Fitting a minibinder to a Chloracidobacterium DIM6/NTAB family protein

The binder covers a surface made of a short helix, parts of several strands and the loops around them, where hydrophobic patches and exposed backbone lie among lysines and arginines. This surface belongs to a conserved DIM6/NTAB family protein from Chloracidobacterium.

Target sequence: MTDTPQPTEQASIGAALGRISSGIFILTTGAGPKATGMLASFIKQVSFHPPMVMAAVRQGRPILTRLRESGAFAVNICHKQNGKLVAHFAKGFALDEPAFEGIPHEPAVTGVPVIPEALAYLDCVLRQEVTAGDHILFLGEVVAGSVTSEGEPMIRIRKNGFDY

Starting 80-residue minibinder: DDDDDSSEMLRDKDGNQYILYKDDGKFYLLNLEAIDFDGASVSEEDYDLENYKVKVDPDKYDSFSDFLDAVLETGEFTKI

Predicted complex (target, then binder):
């Protein structure tokens, strides 16, 4: 480091990581009475052929068990008028809690719930898990999807990339 | 006319992000900096307008669009 005042190495890295923008998503999985969902931001497309996304979920989250049991998940992309939807899933849900009370939803081709009031959904078959530090990456092949509403996607930009 | 939007993303002077939204006739401000995504859990205090620098009386407004305009006119928040 130079003699001038500089951020610490960790603070400098955190600021740079925070400039990686993300969407705001509802990650859903399970079916019927086992359906659940959580608010997520670490989702990215990673392949064109086949179309694939990754969803990075922090280790220790309840949804990990349901993702593995289901072998499928959906990504529901939030638009700027989905504030109520985001607030609903920001409360968090245990696996045995009803997560969709008051949330219109329907089963996708894989059977996992999708949320038509979101901007779009991607219905995915889980193909691989990869451990990446304190997260598990769930790699899913997109087998169905549609844009279901109008609007602009929510964009999250963090000041410190060591937090959500 | 669609000027009665139910939510909007905002940023304050410090760069913190929020969602302003209307639900069941009431206005709320969700602080995105308080959410632990991927299993988020927030308290009701994180929704409460009184805990944040919203210097506009929500009881004076019925329309989300009018309330949003008033919040933006304070200069404390910008749309994103």
């Amino acid at each position: 480091m130079t003699d001038t005042p500089q951020p610490t190495e960790q603070a400098s890295i955190g600021a740079a990581l925070g400039r990686i923008s993300s969407g705001i998503f509802i990650l859903t999985t399970g079916a019927g009475p086992k359906a659940t969902g959580m608010l997520a931001s670490f989702i990215k497309q990673v392949s064109f052929h086949p179309p694939m996304v990754m969803a990075a979920v922090r280790q220790g989250r309840p949804i990990l068990t349901r993702l593995r049991e289901s072998g499928a998940f959906a990504v529901n992309i939030c638009h700027k008028q989905n504030g109520k939807l985001v607030a609903h899933f920001a409360k968090g849900f245990a696996l045995d809690e009803p997560a969709f009370e008051g949330i219109p939803h329907e089963p996708a081709v894989t059977g996992v719930p999708v949320i038509p009031e979101a901007l779009a959904y991607l219905d995915c078959v889980l193909r691989q898990e990869v451990t990446a530090g304190d997260h598990i990456l769930f790699l899913g092949e997109v087998v169905a999807g549609s844009v279901t509403s109008e609007g602009e996607p929510m964009i999250r930009i963090r000041k410190n990339g060591f937090d959500y | 006319d669609d000027d009665d939007d139910s939510s909007e993303m905002l940023r304050d002077k410090d760069g913190n992000q929020y969602i302003l939204y209307k639900d069941d006739g009431k206005f709320y401000l969700l602080n995105l900096e308080a959410i632990d995504f991927d299993g988020a859990s927030v308290s009701e205090e994180d929704y409460d307008l009184e805990n944040y620098k919203v210097k506009v009386d929500p009881d004076k407004y019925d329309s989300f669009s009018d309330f949003l305009d008033a919040v933006l006119e304070t200069g404390e928040f910008t749309k994103i």

Every structure and binding effect here comes from computation, not measurement. Each mutant is made from, and compared with, the best design so far, called the parent, which stays in place unless a successor is named. Target residues are marked as such, and all others are the binder's.

What does E8L/I35L/F37I do? Strand residue E8 grazes the target. In the long binding loop, I35 rests on target L39 and A90, and F37 on target I24, L39, A40, S41 and Y164.

Prediction: Binding is weaker. L35 keeps only target A90, and I37 only target L39 and A40. Isoleucine probably cannot cover the patch that the aromatic ring spans.

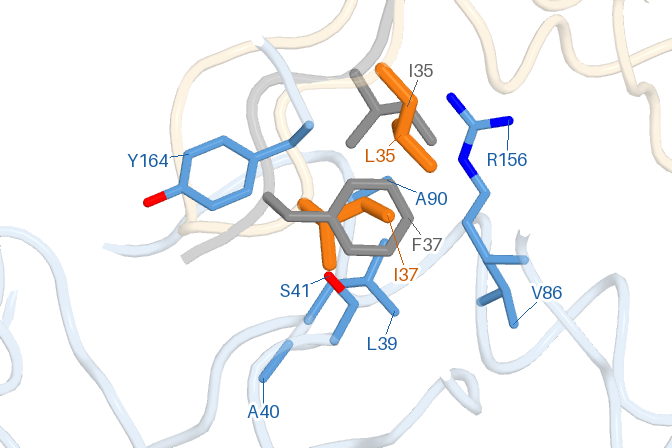
F37I and I35L near target L39, A90 and Y164, with old side chains gray, new ones orange and target residues blue. Only one of the repeated predictions is pictured each time, with dashes for its possible hydrogen bonds; the discussion ignores those that don't recur across predictions.

How does S6T/Q17H/I80V fare? S6 brushes target Q81. Q17, on the second strand, hydrogen bonds to target R156 and the backbone of target I155 and I157, while the backbone of I80 bonds to target K80.

Prediction: Affinity decreases. T6 gains a backbone hydrogen bond to target Q81, but H17 merely leans on target R156 and I157, and V80 loses its bond. The missing hydrogen bonds may outweigh the gain.

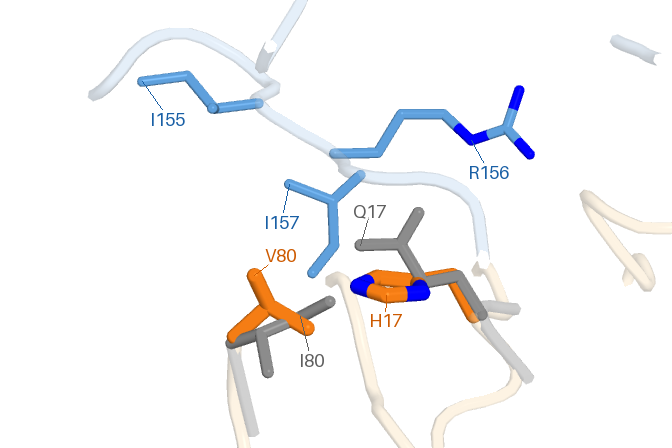
Q17H and I80V with target I155, R156 and I157.

What follows from Q17I/V42A/Y47H? Q17 bonds to target residues 155 to 157, loop residue V42 touches target A90, and helix residue Y47 packs against target A87 and bonds to its backbone.

Prediction: The combination is expected to hurt. I17 only packs against target R156, A42 and H47 make no lasting contact, and E33 loses its salt bridge to target R156. Any of these losses could contribute.

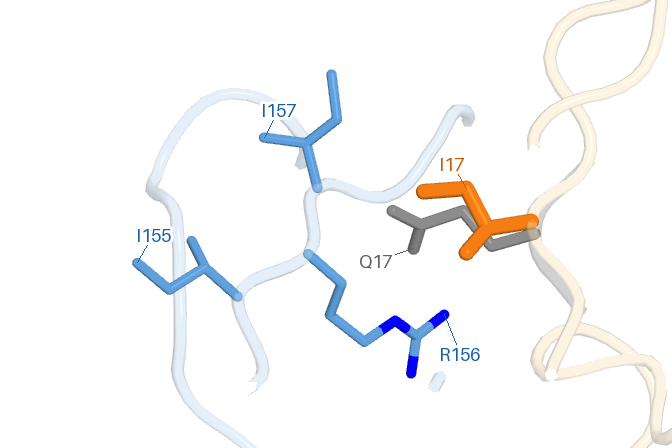
Q17I beside target I155, R156 and I157.

What about E8W/I19W/G39K? E8 and loop residue G39 skim the surface, while I19, on the second strand, meets target V86 and M154.

Prediction: Binding is far weaker. W8 reaches target K80, and W19 trades target V86 for target residues 80 to 83. D36 loses its salt bridges to target R58 and R61. The bulk of W19, or a lysine near these arginines, may disturb the fit.

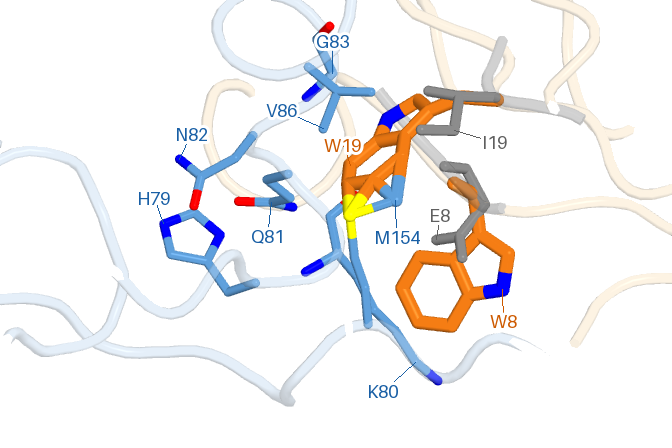
I19W and E8W with target K80, V86 and M154.

How does S7R/L32A/G39S compare? S7, on the first strand, hydrogen bonds to the backbone of target K80, Q81 and G83. L32 lies against target R156, and G39 makes only glancing contact.

Prediction: Affinity decreases sharply. No reliable bound arrangement emerges, so the new contacts are unknown. Arginine may be too large for the serine's place, though it is not tested alone.

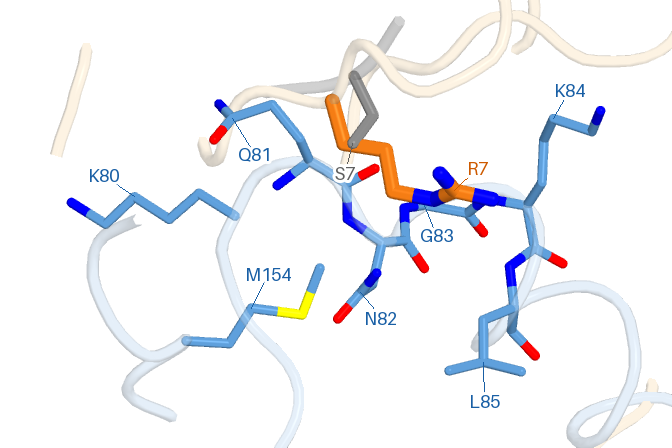
S7R, overlaid on the parent's pose, near target K80, Q81 and G83.

What does E8A/D38Q/D46E change? E8 grazes target K80 and Q81, and D46 has no stable contact. Loop residue D38 touches target M38 and hydrogen bonds with target L39, R61 and Y164.

Prediction: Binding is stronger, and this mutant becomes the parent. Q38 reaches target V57 and bonds to the backbone of target A56 and R58, although D36 loses its salt bridge to target R58. The longer amide can donate hydrogen bonds that aspartate cannot, a plausible benefit, but the other replacements may also contribute.

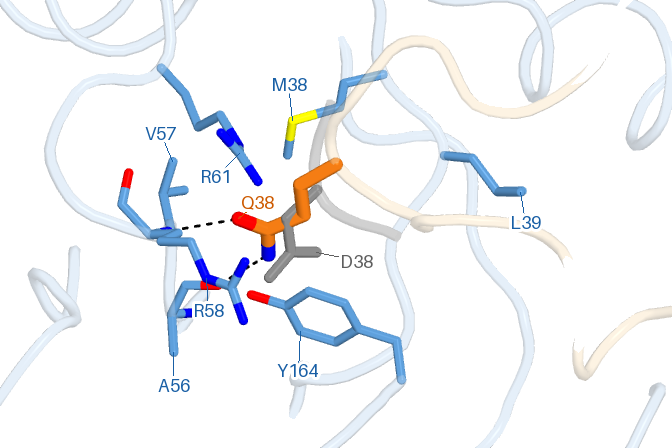
D38Q among target A56, V57, R58, R61 and Y164.

Does S6T/G15Q/Q38E alter binding? S6 and G15 lightly touch target Q81 and K159 respectively, while Q38 bonds to the backbone of target A56 and R58.

Prediction: Affinity is about the same. E38 loses those bonds but finds the backbone of target L39 and S41. T6 bonds to target Q81 and Q15 rests on target K159, so gains and losses may cancel.

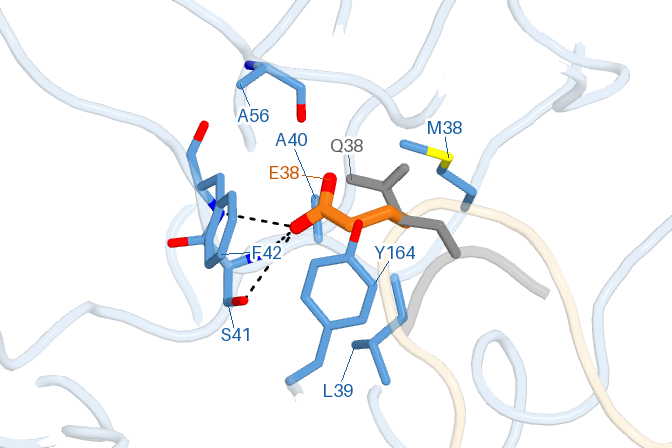
Q38E near target L39, S41, A56 and Y164.

What happens with E33L/F37L/A40L? Within the long loop, E33 forms a salt bridge with target R156, F37 covers its hydrophobic patch, and binder A40 skims target residues 90 to 92.

Prediction: These replacements are expected to hurt greatly. The salt bridge disappears, L37 loses target I24 and S41, and L40 adds no firm contact. Lost charge pairing and reduced packing are both likely causes.

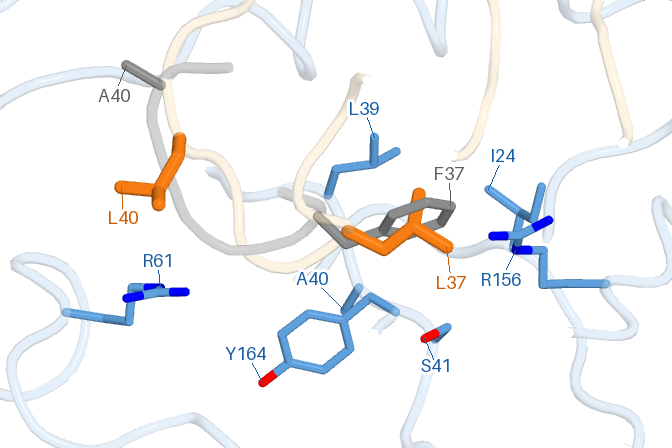
F37L and A40L with target I24, L39, S41 and Y164.

Where does S7E/G15Q/Y21N lead? S7 bonds to the backbone around target Q81, G15 brushes target K159, and Y21, on the second strand, lies across target G83, K84 and A87.

Prediction: Binding is much weaker. E7 still finds target backbone, but N21 hardly reaches the target helix, and Y47 lets go of target A87. Losing aromatic cover on this helix probably matters.

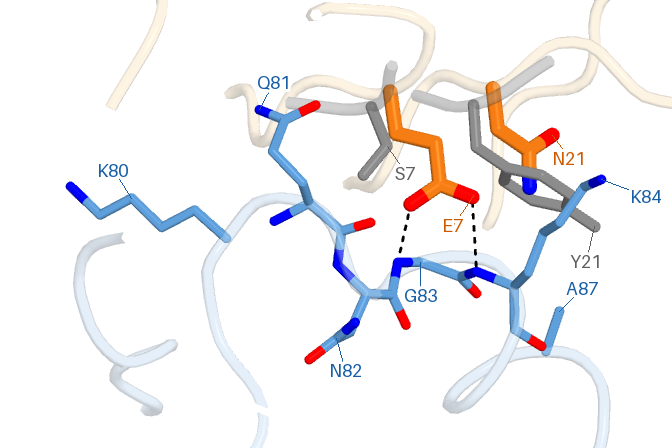
S7E and Y21N beside target Q81, G83, K84 and A87.

What does D5N do alone? D5, near the binder's amino terminus, only grazes target Q81.

Prediction: Binding is essentially unchanged. N5 makes faint contact with target Q81 and K84, suggesting that this charge matters little.

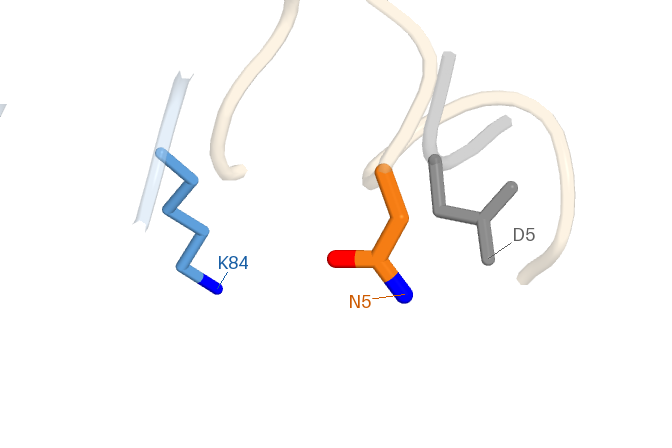
D5N near target K84.

And E50A? E50 sits in the binder's first helix without a lasting target contact.

Prediction: Affinity increases, making this the new parent. A50 also stays off the target. Elsewhere, V42 gains a backbone hydrogen bond with target K91, binder A40 meets target P62, and Y47 shifts its packing from target A87 to A90. The effect may be indirect, since contacts at position 50 do not explain it.

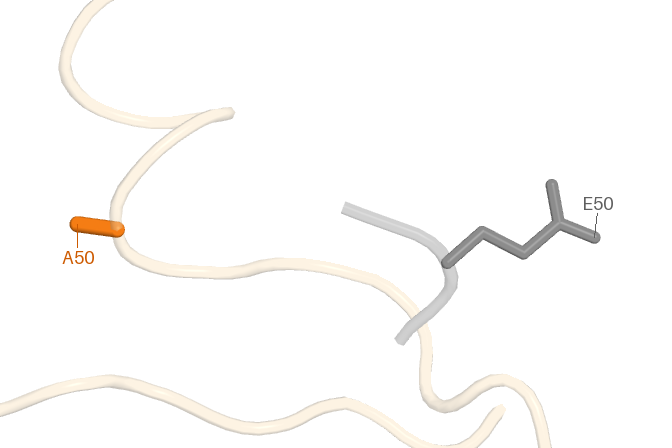
E50A, with the old binder overlaid on the new pose and no target residue close enough to draw.

How does I19K/F37T/V42F perform? I19 touches target G83, V86 and M154, F37 spans the patch including target I24 and Y164, and V42 lies against target K91.

Prediction: Binding is far weaker. The complex cannot be modelled with confidence. Placing a charge on one hydrophobic patch and a small polar group on another could be responsible, as could the bulk of F42.

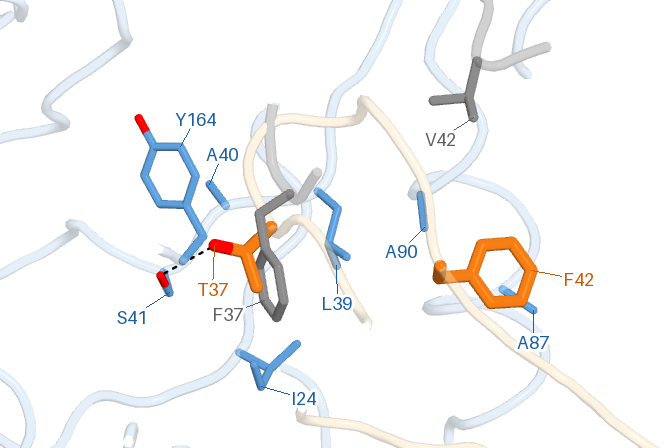
F37T and V42F with target I24, L39, A90 and Y164.

What is the effect of V42L? V42 packs against target K91, and their backbones share a hydrogen bond.

Prediction: Affinity decreases. L42 loses both interactions and just brushes target A90. The longer side chain seems to fit poorly in this version of the loop.

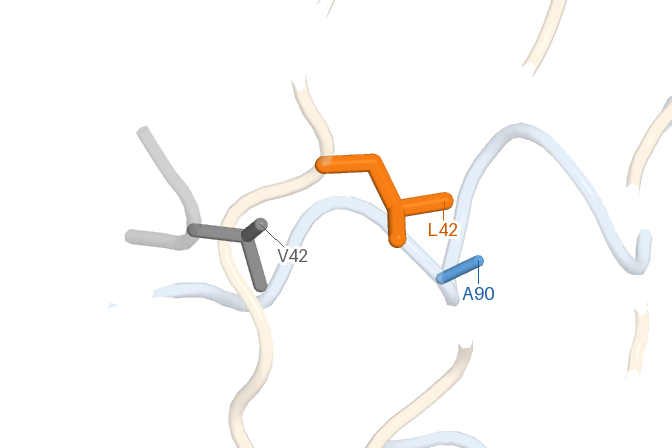
V42L near target A90, with the old binder overlaid on the new pose.

What about F37V by itself? The ring of F37 contacts target I24, L39, A40, S41 and Y164.

Prediction: The replacement is expected to hurt. V37 no longer reaches target I24 or S41, and neighbouring I35 and Q38 also lose packing. This isolates position 37 and suggests that the patch needs a broad side chain.

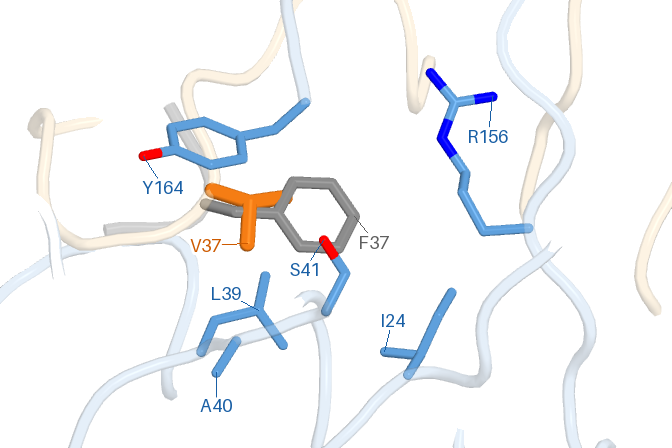
F37V among target I24, L39, S41 and Y164.

How does S41P compare? Binder S41, in the long loop, hydrogen bonds to target E97 and, backbone to backbone, to target G92.

Prediction: Affinity holds roughly level. Proline cannot donate hydrogen bonds, but its ring settles against target G92, F93 and A94, apparently an even exchange.

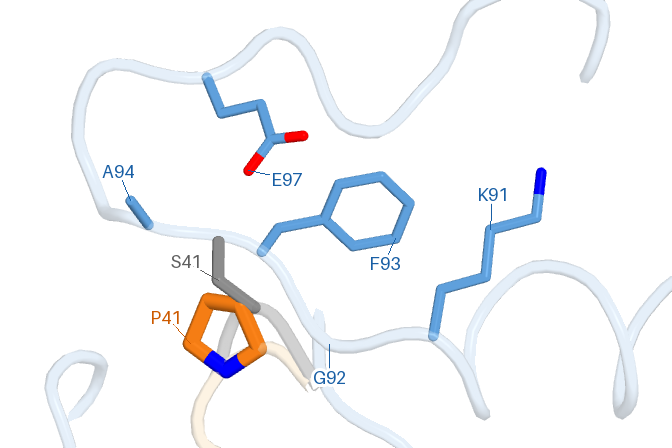
S41P beside target G92, F93, A94 and E97.

What comes of S6R/Q17M/Y21Q? In this parent, the backbone of S6 bonds to target Q81, Q17 bonds to target residues 155 to 157, and Y21 covers target G83, K84 and A87.

Prediction: Affinity decreases greatly. R6 and M17 lose those hydrogen bonds, while Q21 bonds to the backbone of target K84 but leaves target A87. As with histidine and isoleucine, packing at position 17 seems a poor substitute for glutamine's bonds.

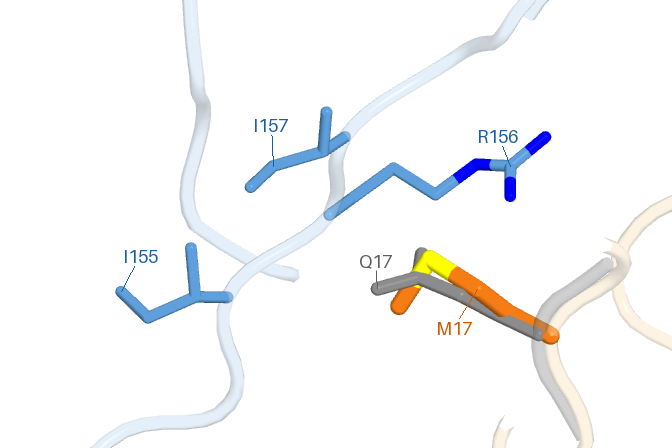
Q17M with target I155, R156 and I157.

What does A34L/S41P/V42L do? Loop residue A34 has no stable contact, binder S41 bonds to target G92 and E97, and V42 holds target K91.

Prediction: Binding is stronger, and this mutant becomes the parent. P41 rests on target G92 and F93, L42 keeps the backbone bond to target K91, and L34 stays clear. Proline may shape the loop to accommodate leucine, which is unfavorable alone, but a contribution from A34L cannot be separated out.

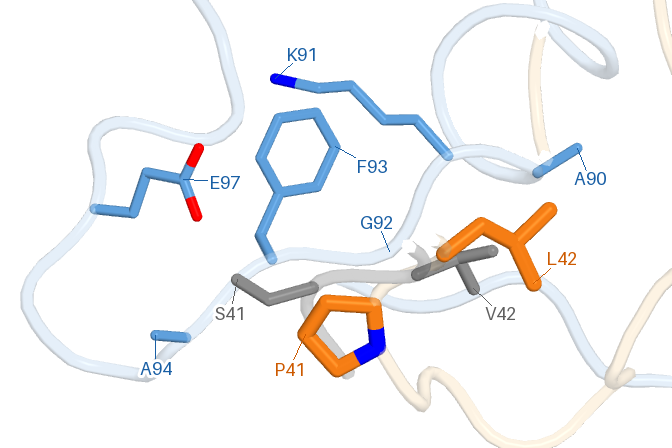
S41P and V42L along target K91, G92 and F93.

How does A8E/Q38D/L42V fare? A8 skims target K80, Q38 bonds to the backbone of target A56 and R58, and L42 to that of target K91.

Prediction: Restoring these starting residues is expected to hurt greatly. V42 keeps its backbone bond. D38 forms salt bridges with target R58 and R61 but loses the glutamine's bonds to target backbone, suggesting that charge pairing does not replace them. The other replacements may share responsibility.

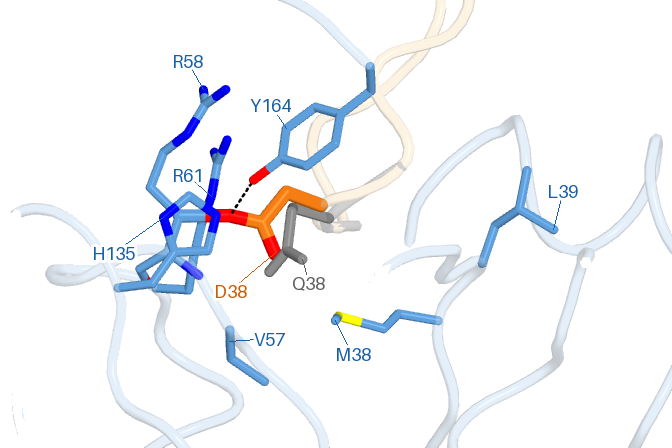
Q38D among target V57, R58, R61 and Y164.

The best design overall carries E8A/A34L/D38Q/S41P/V42L/D46E/E50A. Its predicted binding is far stronger than that of the starting design, and its interface is modelled with confidence.

Final sequence: DDDDDSSAMLRDKDGNQYILYKDDGKFYLLNLELIDFQGAPLSEEEYDLANYKVKVDPDKYDSFSDFLDAVLETGEFTKI

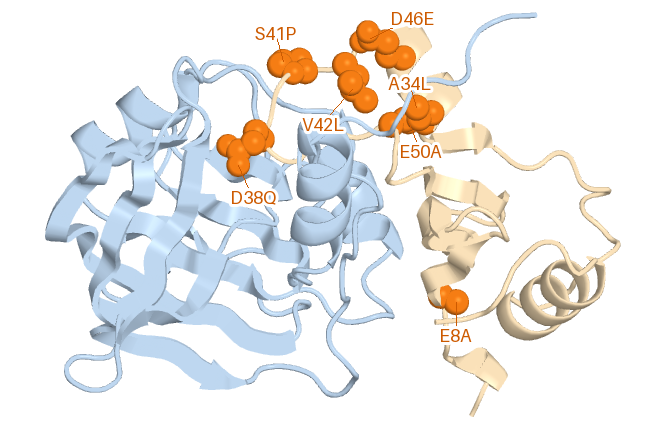
The final complex, with the target pale blue, the binder pale orange and side chains that differ from the start as orange spheres.

The predictions favor a binder that combines hydrophobic cover with hydrogen bonds to exposed target backbone. On the strands, that means a small polar S7 near target Q81, the amide of Q17 along target residues 155 to 157, a medium hydrophobic I19 on target V86 and M154, and an aromatic Y21 over the target helix, although these preferences all come from combined replacements. In the long loop, the clearest preference is for phenylalanine at 37. Glutamine is favored at 38, with glutamate tolerated in one combination, and leucine at 42 is favored in the company of P41 and L34. Away from the contacts, alanine is preferred to glutamate at 50.

The predictions argue against shrinking the aromatic residues, putting bulky or charged groups at 7 or 19, and giving up the salt bridge from E33 to target R156. Despite the target's many positive charges, they also give no support to trading backbone hydrogen bonds for extra salt bridges.